# Side-chain substitutions in a nanobody designed against FK506-binding protein

The target was FK506-binding protein: MSIEKPEVDFPGGEPPADLAIKDIWEGDGPVAQAGQTVSVHYVGVAFSTGEEFDASWNRGTPLQFQLGAGQVISGWDQGVQGMKVGGRRELIIPAHLAYGDRGAGGGKIAPGETLIFVCDLVAV

The starting nanobody, numbered sequentially along its chain, was: QLQLVESGGGLVQAGGSLRLSCTASGSVYDEGWFRQGPGKEREFVAVIFVEDGRTYYVDSVKGRFTISRDNAKNTLYLQMNSLKSEDTAVYYCAARPSAVAKGDYWGKGTRVTVSS

This is the structural model for those sequences.
């Protein structure tokens, strides 16, 4: 199965109160652990609108960061841990684990917004 | 680690123009300019979002400054026209490699001095 930019389902309804994690498929490679530098492809959409605010796929390169080190929003530091390389995981991240009341993305991410990510763990 | 290198600062007479450049070492989600004048806090000047080319400016520079980007060269520009003494500052390039990144990466700054 070739790896392609996912389409993100827009669930509607009320966003979850806390981080929601769903494996779309599990990888068969090494497990991502805190302290490791990981490479993640992702698509991010706003829960309220379904509008894409960012995708590493559009830049052609995955994001590299040190997992668990606060280099990314805390919903990512929590939600990417335990993924296996080759896996695809959906994260629904409430604002308190993301941007809170301030928002981001030049207005694409409103204050209090819940975020939906589909993440592919490319490497650890 | 994303590295940013500014250039193009200098001394210019009021009413004149300068063009600042900032070259980035890796992928960029958004990139922009901030400035810090003598005795002032650092302030936002302009930002560009790489994917869609959207731009935003602080009101005091609208119509005079233009932010742009050459994505093939991974280089950000700030064209500054109709310069005023109030524009005197150190200009910093700042960038995020992703919408999920905490905080900006910063260049070391380039000094712009506007004389009357």
């Amino acid at each position: 199965m070739s790896i392609e930019k996912p389409e993100v389902d827009f669930p509607g309804g009320e966003p979850p109160a806390d981080l929601a994690i769903k494996d779309i498929w599990e990888g068969d490679g090494p497990v991502a652990q805190a302290g490791q530098t990981v490479s993640v492809h992702y698509v991010g959409v706003a829960f309220s609108t379904g509008e894409e605010f960012d995708a590493s796929w559009n830049r052609g390169t995955p994001l590299q960061f040190q997992l668990g080190a606060g280099q990314v929003i805390s919903g990512w530091d929590q939600g990417v841990q335990g993924m296996k390389v080759g896996g695809r995981r959906e994260l629904i991240i409430p604002a308190h684990l993301a941007y809170g009341d301030r928002g981001a993305g030049g207005g694409k991410i409103a204050p209090g917004e819940t975020l939906i990510f589909v993440c592919d763990l490319v490497a650890v | 680690q994303l590295q940013l290198v500014e250039s193009g600062g200098g001394l210019v007479q009021a009413g004149g123009s300068l063009r600042l450049s900032c070259t980035a070492s890796g992928s960029v989600y958004d990139e922009g300019w901030f400035r810090q004048g003598p005795g002032k806090e650092r302030e936002f000047v302009a930002v560009i979002f790489v994917e869609d080319g959207r731009t935003y400016y602080v009101d005091s520079v609208k119509g005079r400054f233009t932010i742009s980007r050459d994505n093939a060269k991974n280089t950000l520009y700030l064209q500054m026209n109709s310069l005023k003494s109030e524009d005197t500052a150190v200009y910093y390039c700042a960038a995020r490699p992703s919408a999920v990144a905490k905080g900006d990466y910063w260049g070391k700054g380039t000094r712009v001095t506007v004389s009357s």

All structures and changes in binding described here came from computation, not from measurement.

The first mutant was D52N/R96N/S98K. Nanobody D52 had formed a salt bridge with target K108, R96 had grazed G105, and S98 had hydrogen-bonded to Y42 while resting on L63. The predicted effect was negative. No reliable complex emerged, and either the lost charge pair or a long lysine in place of serine could have contributed.

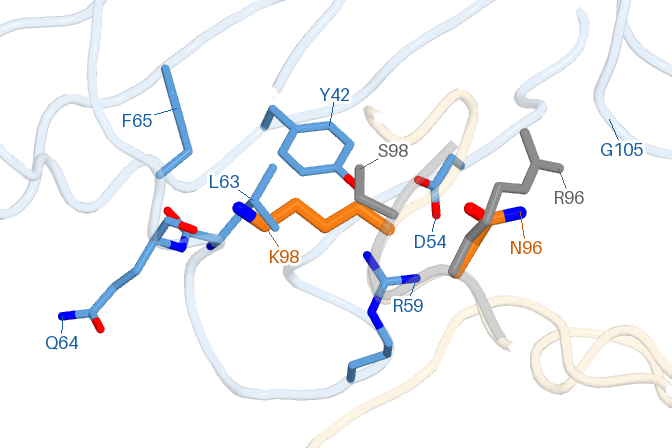
S98K and R96N are overlaid on the earlier pose near target Y42, L63 and G105, with old side chains gray, new ones orange and target residues blue. The close-ups each come from a single predicted structure, whose polar contacts are dashed; the text follows the consensus of the predictions, so the two can differ.

V100L, again made in the starting design, enlarged a valine that lay among target V72, I73, W76 and F117, its backbone hydrogen-bonded to I73 and Y99. By the model, this mutant was less likely to bind. Its placement was uncertain. Since leucine is also hydrophobic, the pocket probably selected for size and shape too.

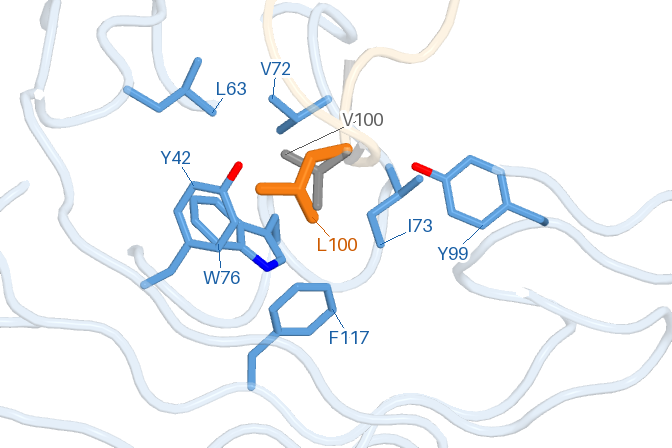
V100L is shown among target V72, I73, W76 and F117.

Y29N/F49H/S98M altered separate patches. Nanobody Y29 had hydrogen-bonded to the backbone of target F53 and leaned on D54 and R59, F49 had covered G105 and G106, and S98 had met Y42 and L63. Predicted binding declined. No dependable structure was available to separate the loss of large aromatic surfaces from that of the serine hydroxyl.

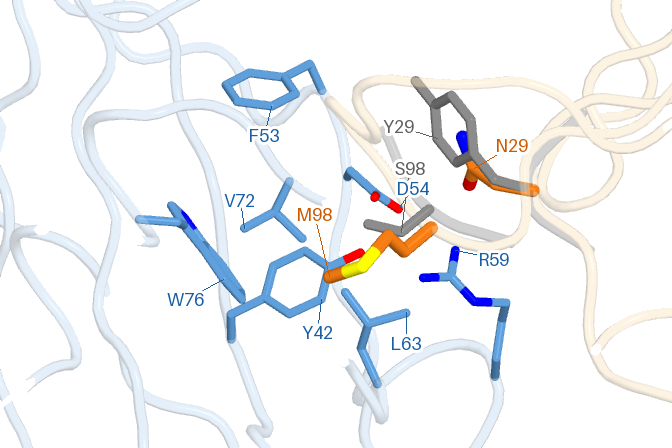
S98M and Y29N are superimposed on the earlier pose beside target Y42, F53, D54 and L63.

E51Y replaced a glutamate that hydrogen-bonded to target N58 but sat near the like charges of target E52 and D54. The substitution had a negative predicted effect. The tyrosine's contacts were unresolved, though its bulk may have outweighed any relief from repulsion.

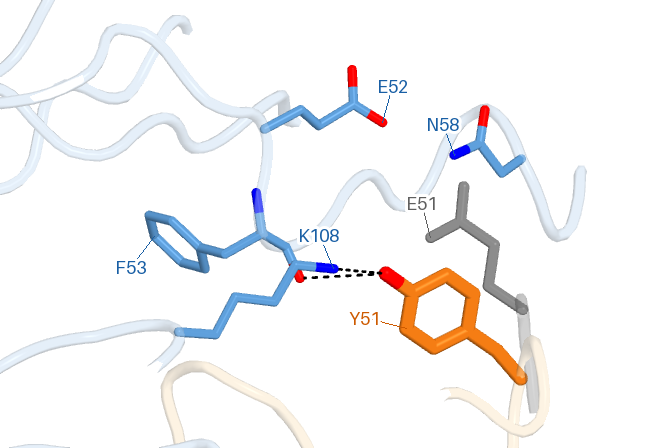
E51Y appears with target E52, F53, N58 and K108.

V100Y put a phenol ring in place of the valine enclosed by target V72, I73, W76 and F117. The model judged binding less likely and settled on no clear arrangement. A large ring with a polar tip plausibly suited this hydrophobic pocket poorly.

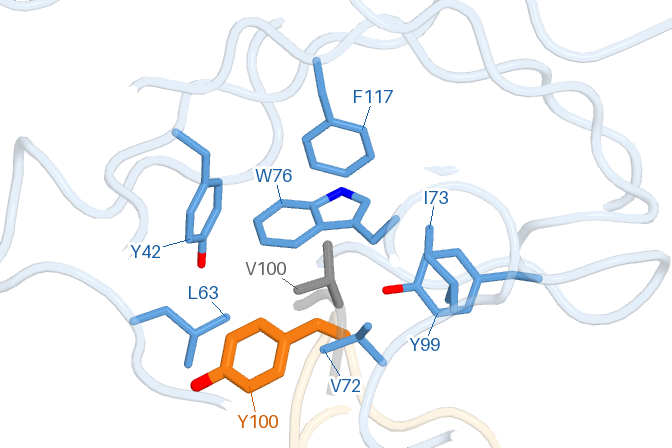
V100Y is drawn with target V72, I73, W76, Y99 and F117.

A99R lengthened an alanine that lay against target F53 and D54 and made backbone hydrogen bonds to target D54 and Y99. Its predicted effect was negative, and no trustworthy contacts could be assigned. Arginine can pair with aspartate, but there may have been too little room here.

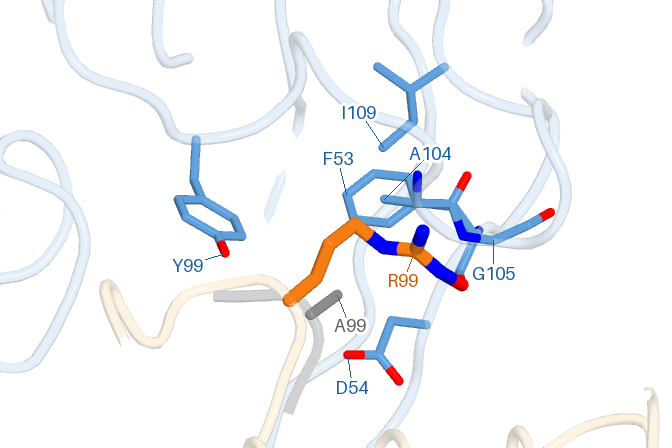
A99R is shown near target F53, D54 and Y99.

Before S27T/P97A/S98G, nanobody S27 had brushed target R59 and T61, P97 and S98 had rested on L63, and S98 had bonded to Y42. The mutant was less likely to bind, by the model, and its orientation was unclear. Removing proline and adding glycine could have loosened the loop while also giving up contacts.

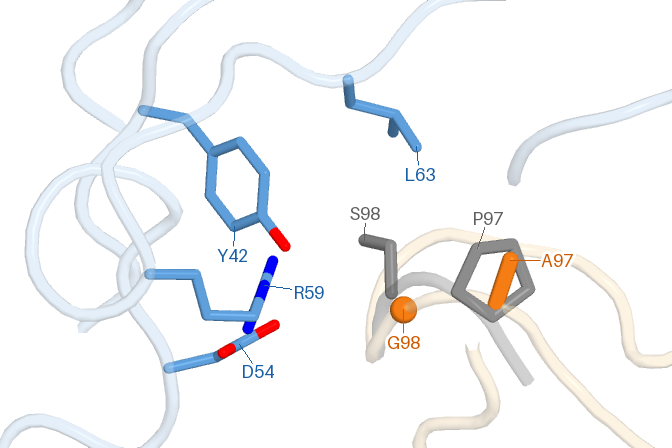
S98G and P97A appear beside target Y42, D54, R59 and L63.

S27L/Y29H/R54Y changed the serine near target R59 and T61, the tyrosine on target F53, D54 and R59, and an arginine lying against the similarly charged target K108. The predicted effect was roughly neutral, so the starting design remained the best so far. Nanobody L27 found no lasting partner, H29 hydrogen-bonded to target D54, and Y54 lay against target K108. Nanobody F49 traded contact with target G106 for K108, while R96 and the A101 backbone gained hydrogen bonds to target Y99. However, nanobody Y56 lost its bond to target G106, and P97 left target L63. Gains and losses may have cancelled.

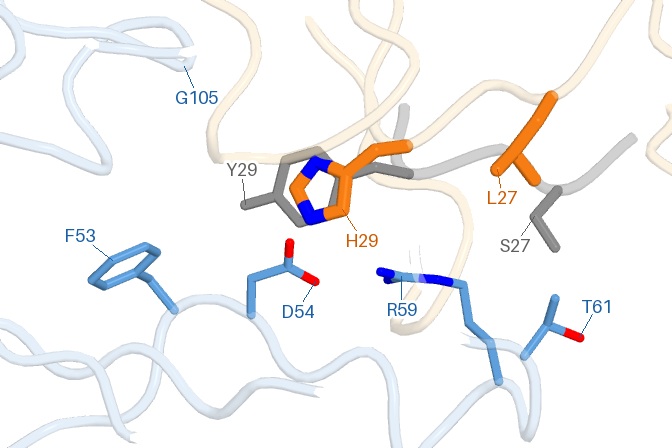
Y29H and S27L are drawn with target F53, D54, R59 and T61.

F49L/Y56N/V100I replaced the phenylalanine over target G105 and G106, the tyrosine bonded to the G106 backbone, and the pocket valine. Binding became less likely in the model, which offered no firm geometry. Poorer coverage of the glycines and crowding by isoleucine were both possible causes.

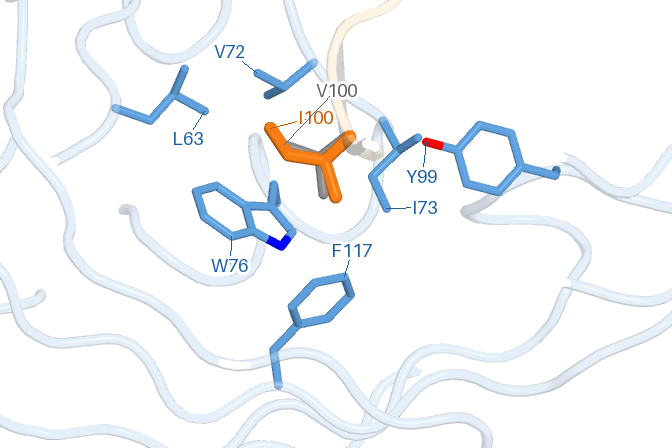
V100I is shown amid target V72, I73, W76 and F117.

V100W introduced the largest side chain where valine had touched target V72, I73, W76 and F117. The predicted effect was negative. No convincing complex formed, and the result suggested that even a pocket lined with aromatics could not accept a large ring from this backbone position.

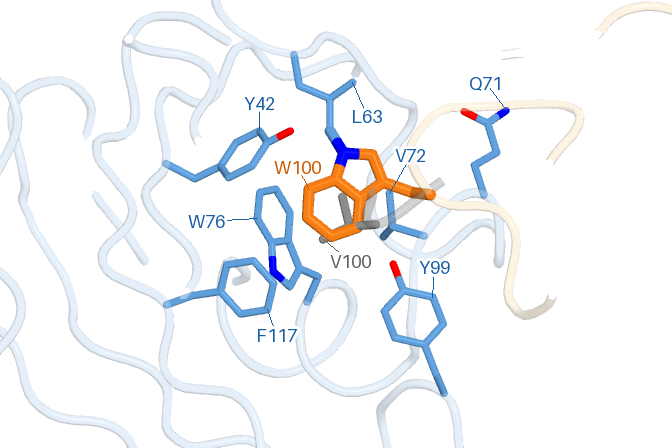
V100W appears with target Y42, V72, W76 and F117.

Y29D/D52W/P97M exchanged the tyrosine beside target F53 and D54, the aspartate paired with target K108, and the proline on target L63. The model rated this mutant less likely to bind and left its contacts undefined. A new negative charge near target D54 and the loss of the salt bridge were plausible costs, although neither was isolated.

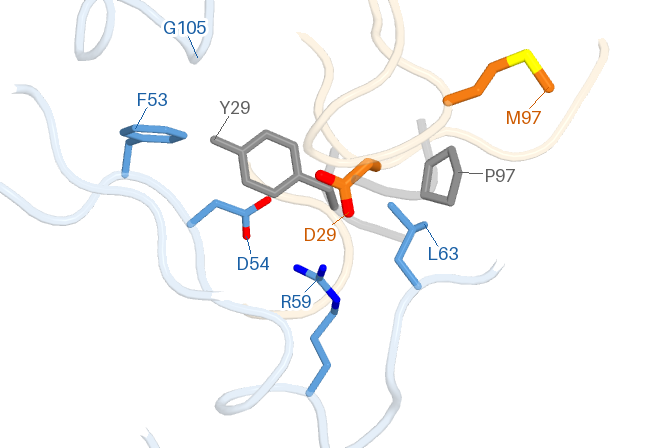
Y29D and P97M are shown near target F53, D54, R59 and L63.

Next came E51D/A101S/K102L. Nanobody E51 had bonded to target N58 near the acidic E52 and D54, and A101 had lightly touched target Q71, V72 and Y99. Nanobody K102 had lain on target Q71 and V72, sharing a backbone hydrogen bond with Q71. The predicted effect was positive, and this became the best design so far and the parent of the next mutants. L102 kept the lysine's contacts and also reached target I73, S101 remained a light contact, and D51 had no steady partner. Nanobody Y56 lost its bond to target G106. Added hydrophobic contact and reduced acidic repulsion could each have helped, but their shares could not be separated.

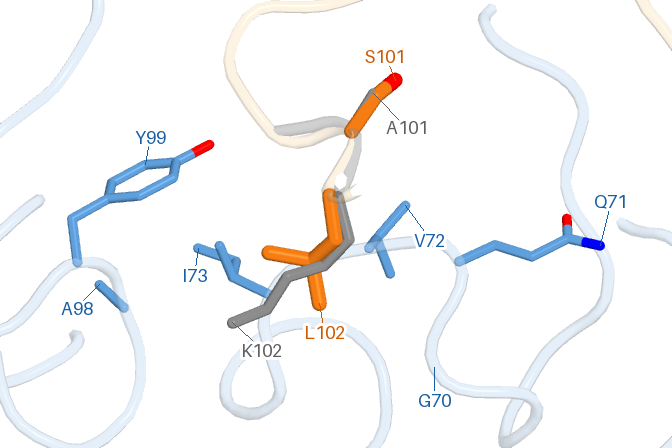
K102L and A101S are drawn beside target Q71, V72, I73 and Y99.

In this new background, S27K/S98T/V100T altered a serine that now bonded to target R59 and touched T61, the serine bonded to target Y42, and the pocket valine. The predicted effect was strongly negative, with no reliable placement. Threonine resembles valine in shape, so burying its hydroxyl may have been costly, though the other substitutions could also have mattered.

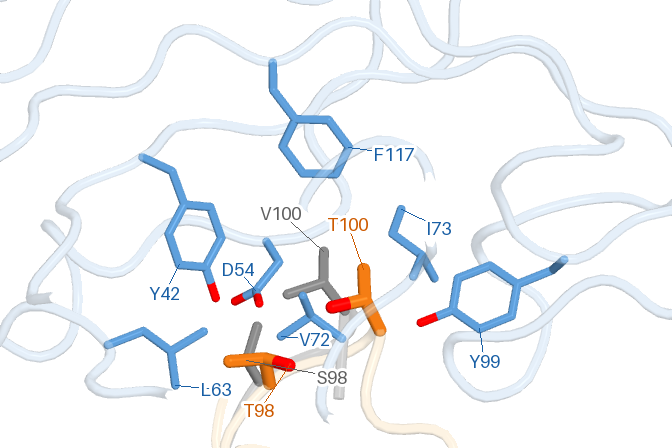
V100T and S98T are overlaid on the earlier pose among target Y42, L63, V72, I73 and F117.

P97H/V100T/Y105T changed the proline on target L63, the pocket valine, and a tyrosine with no persistent target contact. By the model, binding was far less likely. The new contacts were indeterminate. The recurrence of V100T added to the suspicion that polarity was unwelcome in the pocket, without proving it.

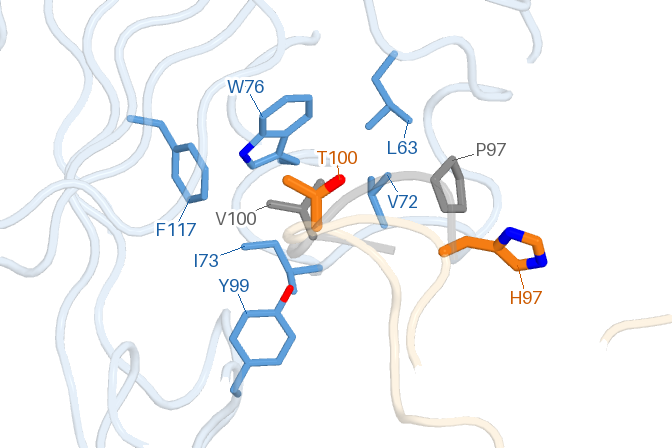
V100T and P97H appear with target L63, V72, I73 and W76.

L102Y replaced the leucine lying across target Q71, V72 and I73. This had a negative predicted effect and yielded no well-defined complex. The patch may have accommodated an aliphatic chain more readily than a broad, rigid ring.

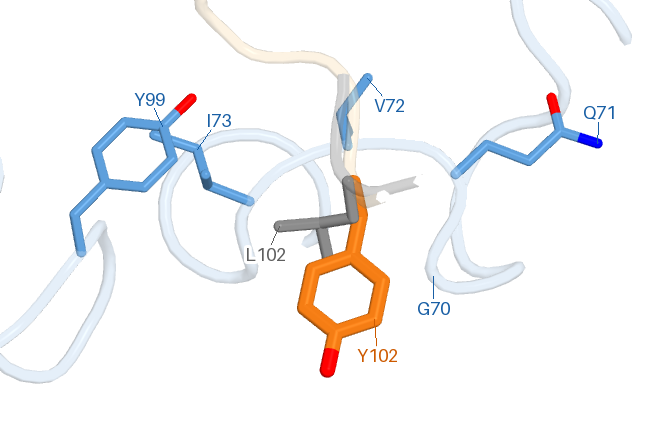
L102Y is shown alongside target G70, Q71, V72 and I73.

Y56R/V100Y/S101G combined substitutions at a tyrosine grazing target G106, the pocket valine, and a serine skimming target Q71, V72 and Y99. The model found the mutant much less likely to bind and could not position it securely. V100Y had already been unfavorable alone, making pocket crowding a likely contributor.

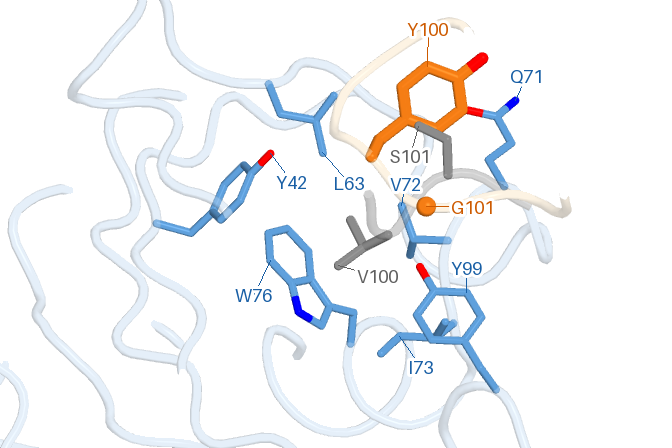
V100Y and S101G are drawn among target Q71, V72, I73, W76 and Y99.

D104P replaced a nanobody aspartate that had no stable contact with the target. The predicted effect was strongly positive, and the substitution was kept. Proline made no stable contact either, although nanobody Y56 regained its hydrogen bond to the backbone of target G106. That bond alone hardly explained so large a change. Proline may have stiffened the loop carrying nanobody residues 97 to 102 in a suitable shape.

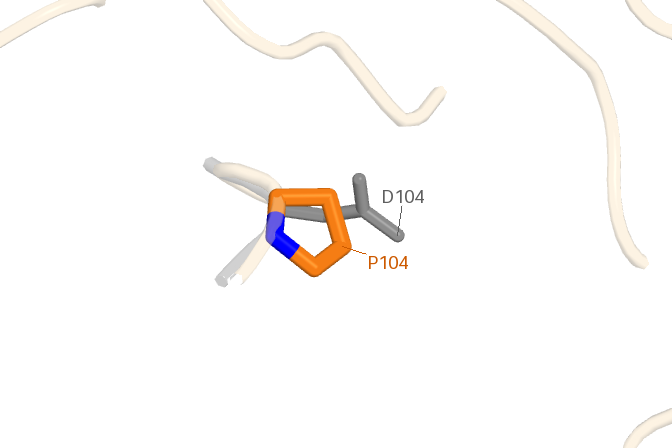
D104P is shown with no target residue near enough to be drawn.

The best design overall carried E51D/A101S/K102L/D104P. By the model it was far more likely to bind than the start, and its interface was predicted with confidence. Its sequence was: QLQLVESGGGLVQAGGSLRLSCTASGSVYDEGWFRQGPGKEREFVAVIFVDDGRTYYVDSVKGRFTISRDNAKNTLYLQMNSLKSEDTAVYYCAARPSAVSLGPYWGKGTRVTVSS

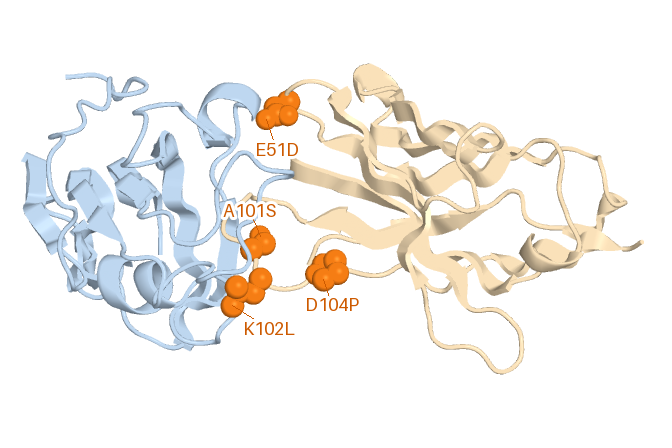
The whole final complex has the target in pale blue, the nanobody in pale orange and the side chains that differ from the start as orange spheres.

The predictions favored a binder that presented a compact loop to the target's hydrophobic pocket. At its center, nanobody V100 sat among target V72, I73, W76 and F117. Small residues preceded it, with A99 against target F53 and D54 and S98 bonded to target Y42, while P97 rested on target L63. On the other side, aliphatic L102 covered target Q71 to I73. The loop's backbone hydrogen-bonded to target D54, R59, Q71, I73 and Y99.

Around this core, the favored design kept aromatic Y29 by target F53 and D54, and aromatic F49 and Y56 by the target's G105–G106 loop, whose backbone also bonded to nanobody R54. Acidic D51 and D52 both paired with target K108 in the final model. The predictions argued against larger side chains at nanobody position 100, arginine at 99, and tyrosine at 51 or 102. Threonine at 100 and replacements at 97 or 98 also looked unfavorable, though they were tested only in combinations. Outside the contact surface, the predictions strongly favored proline at 104, possibly as a support for the loop.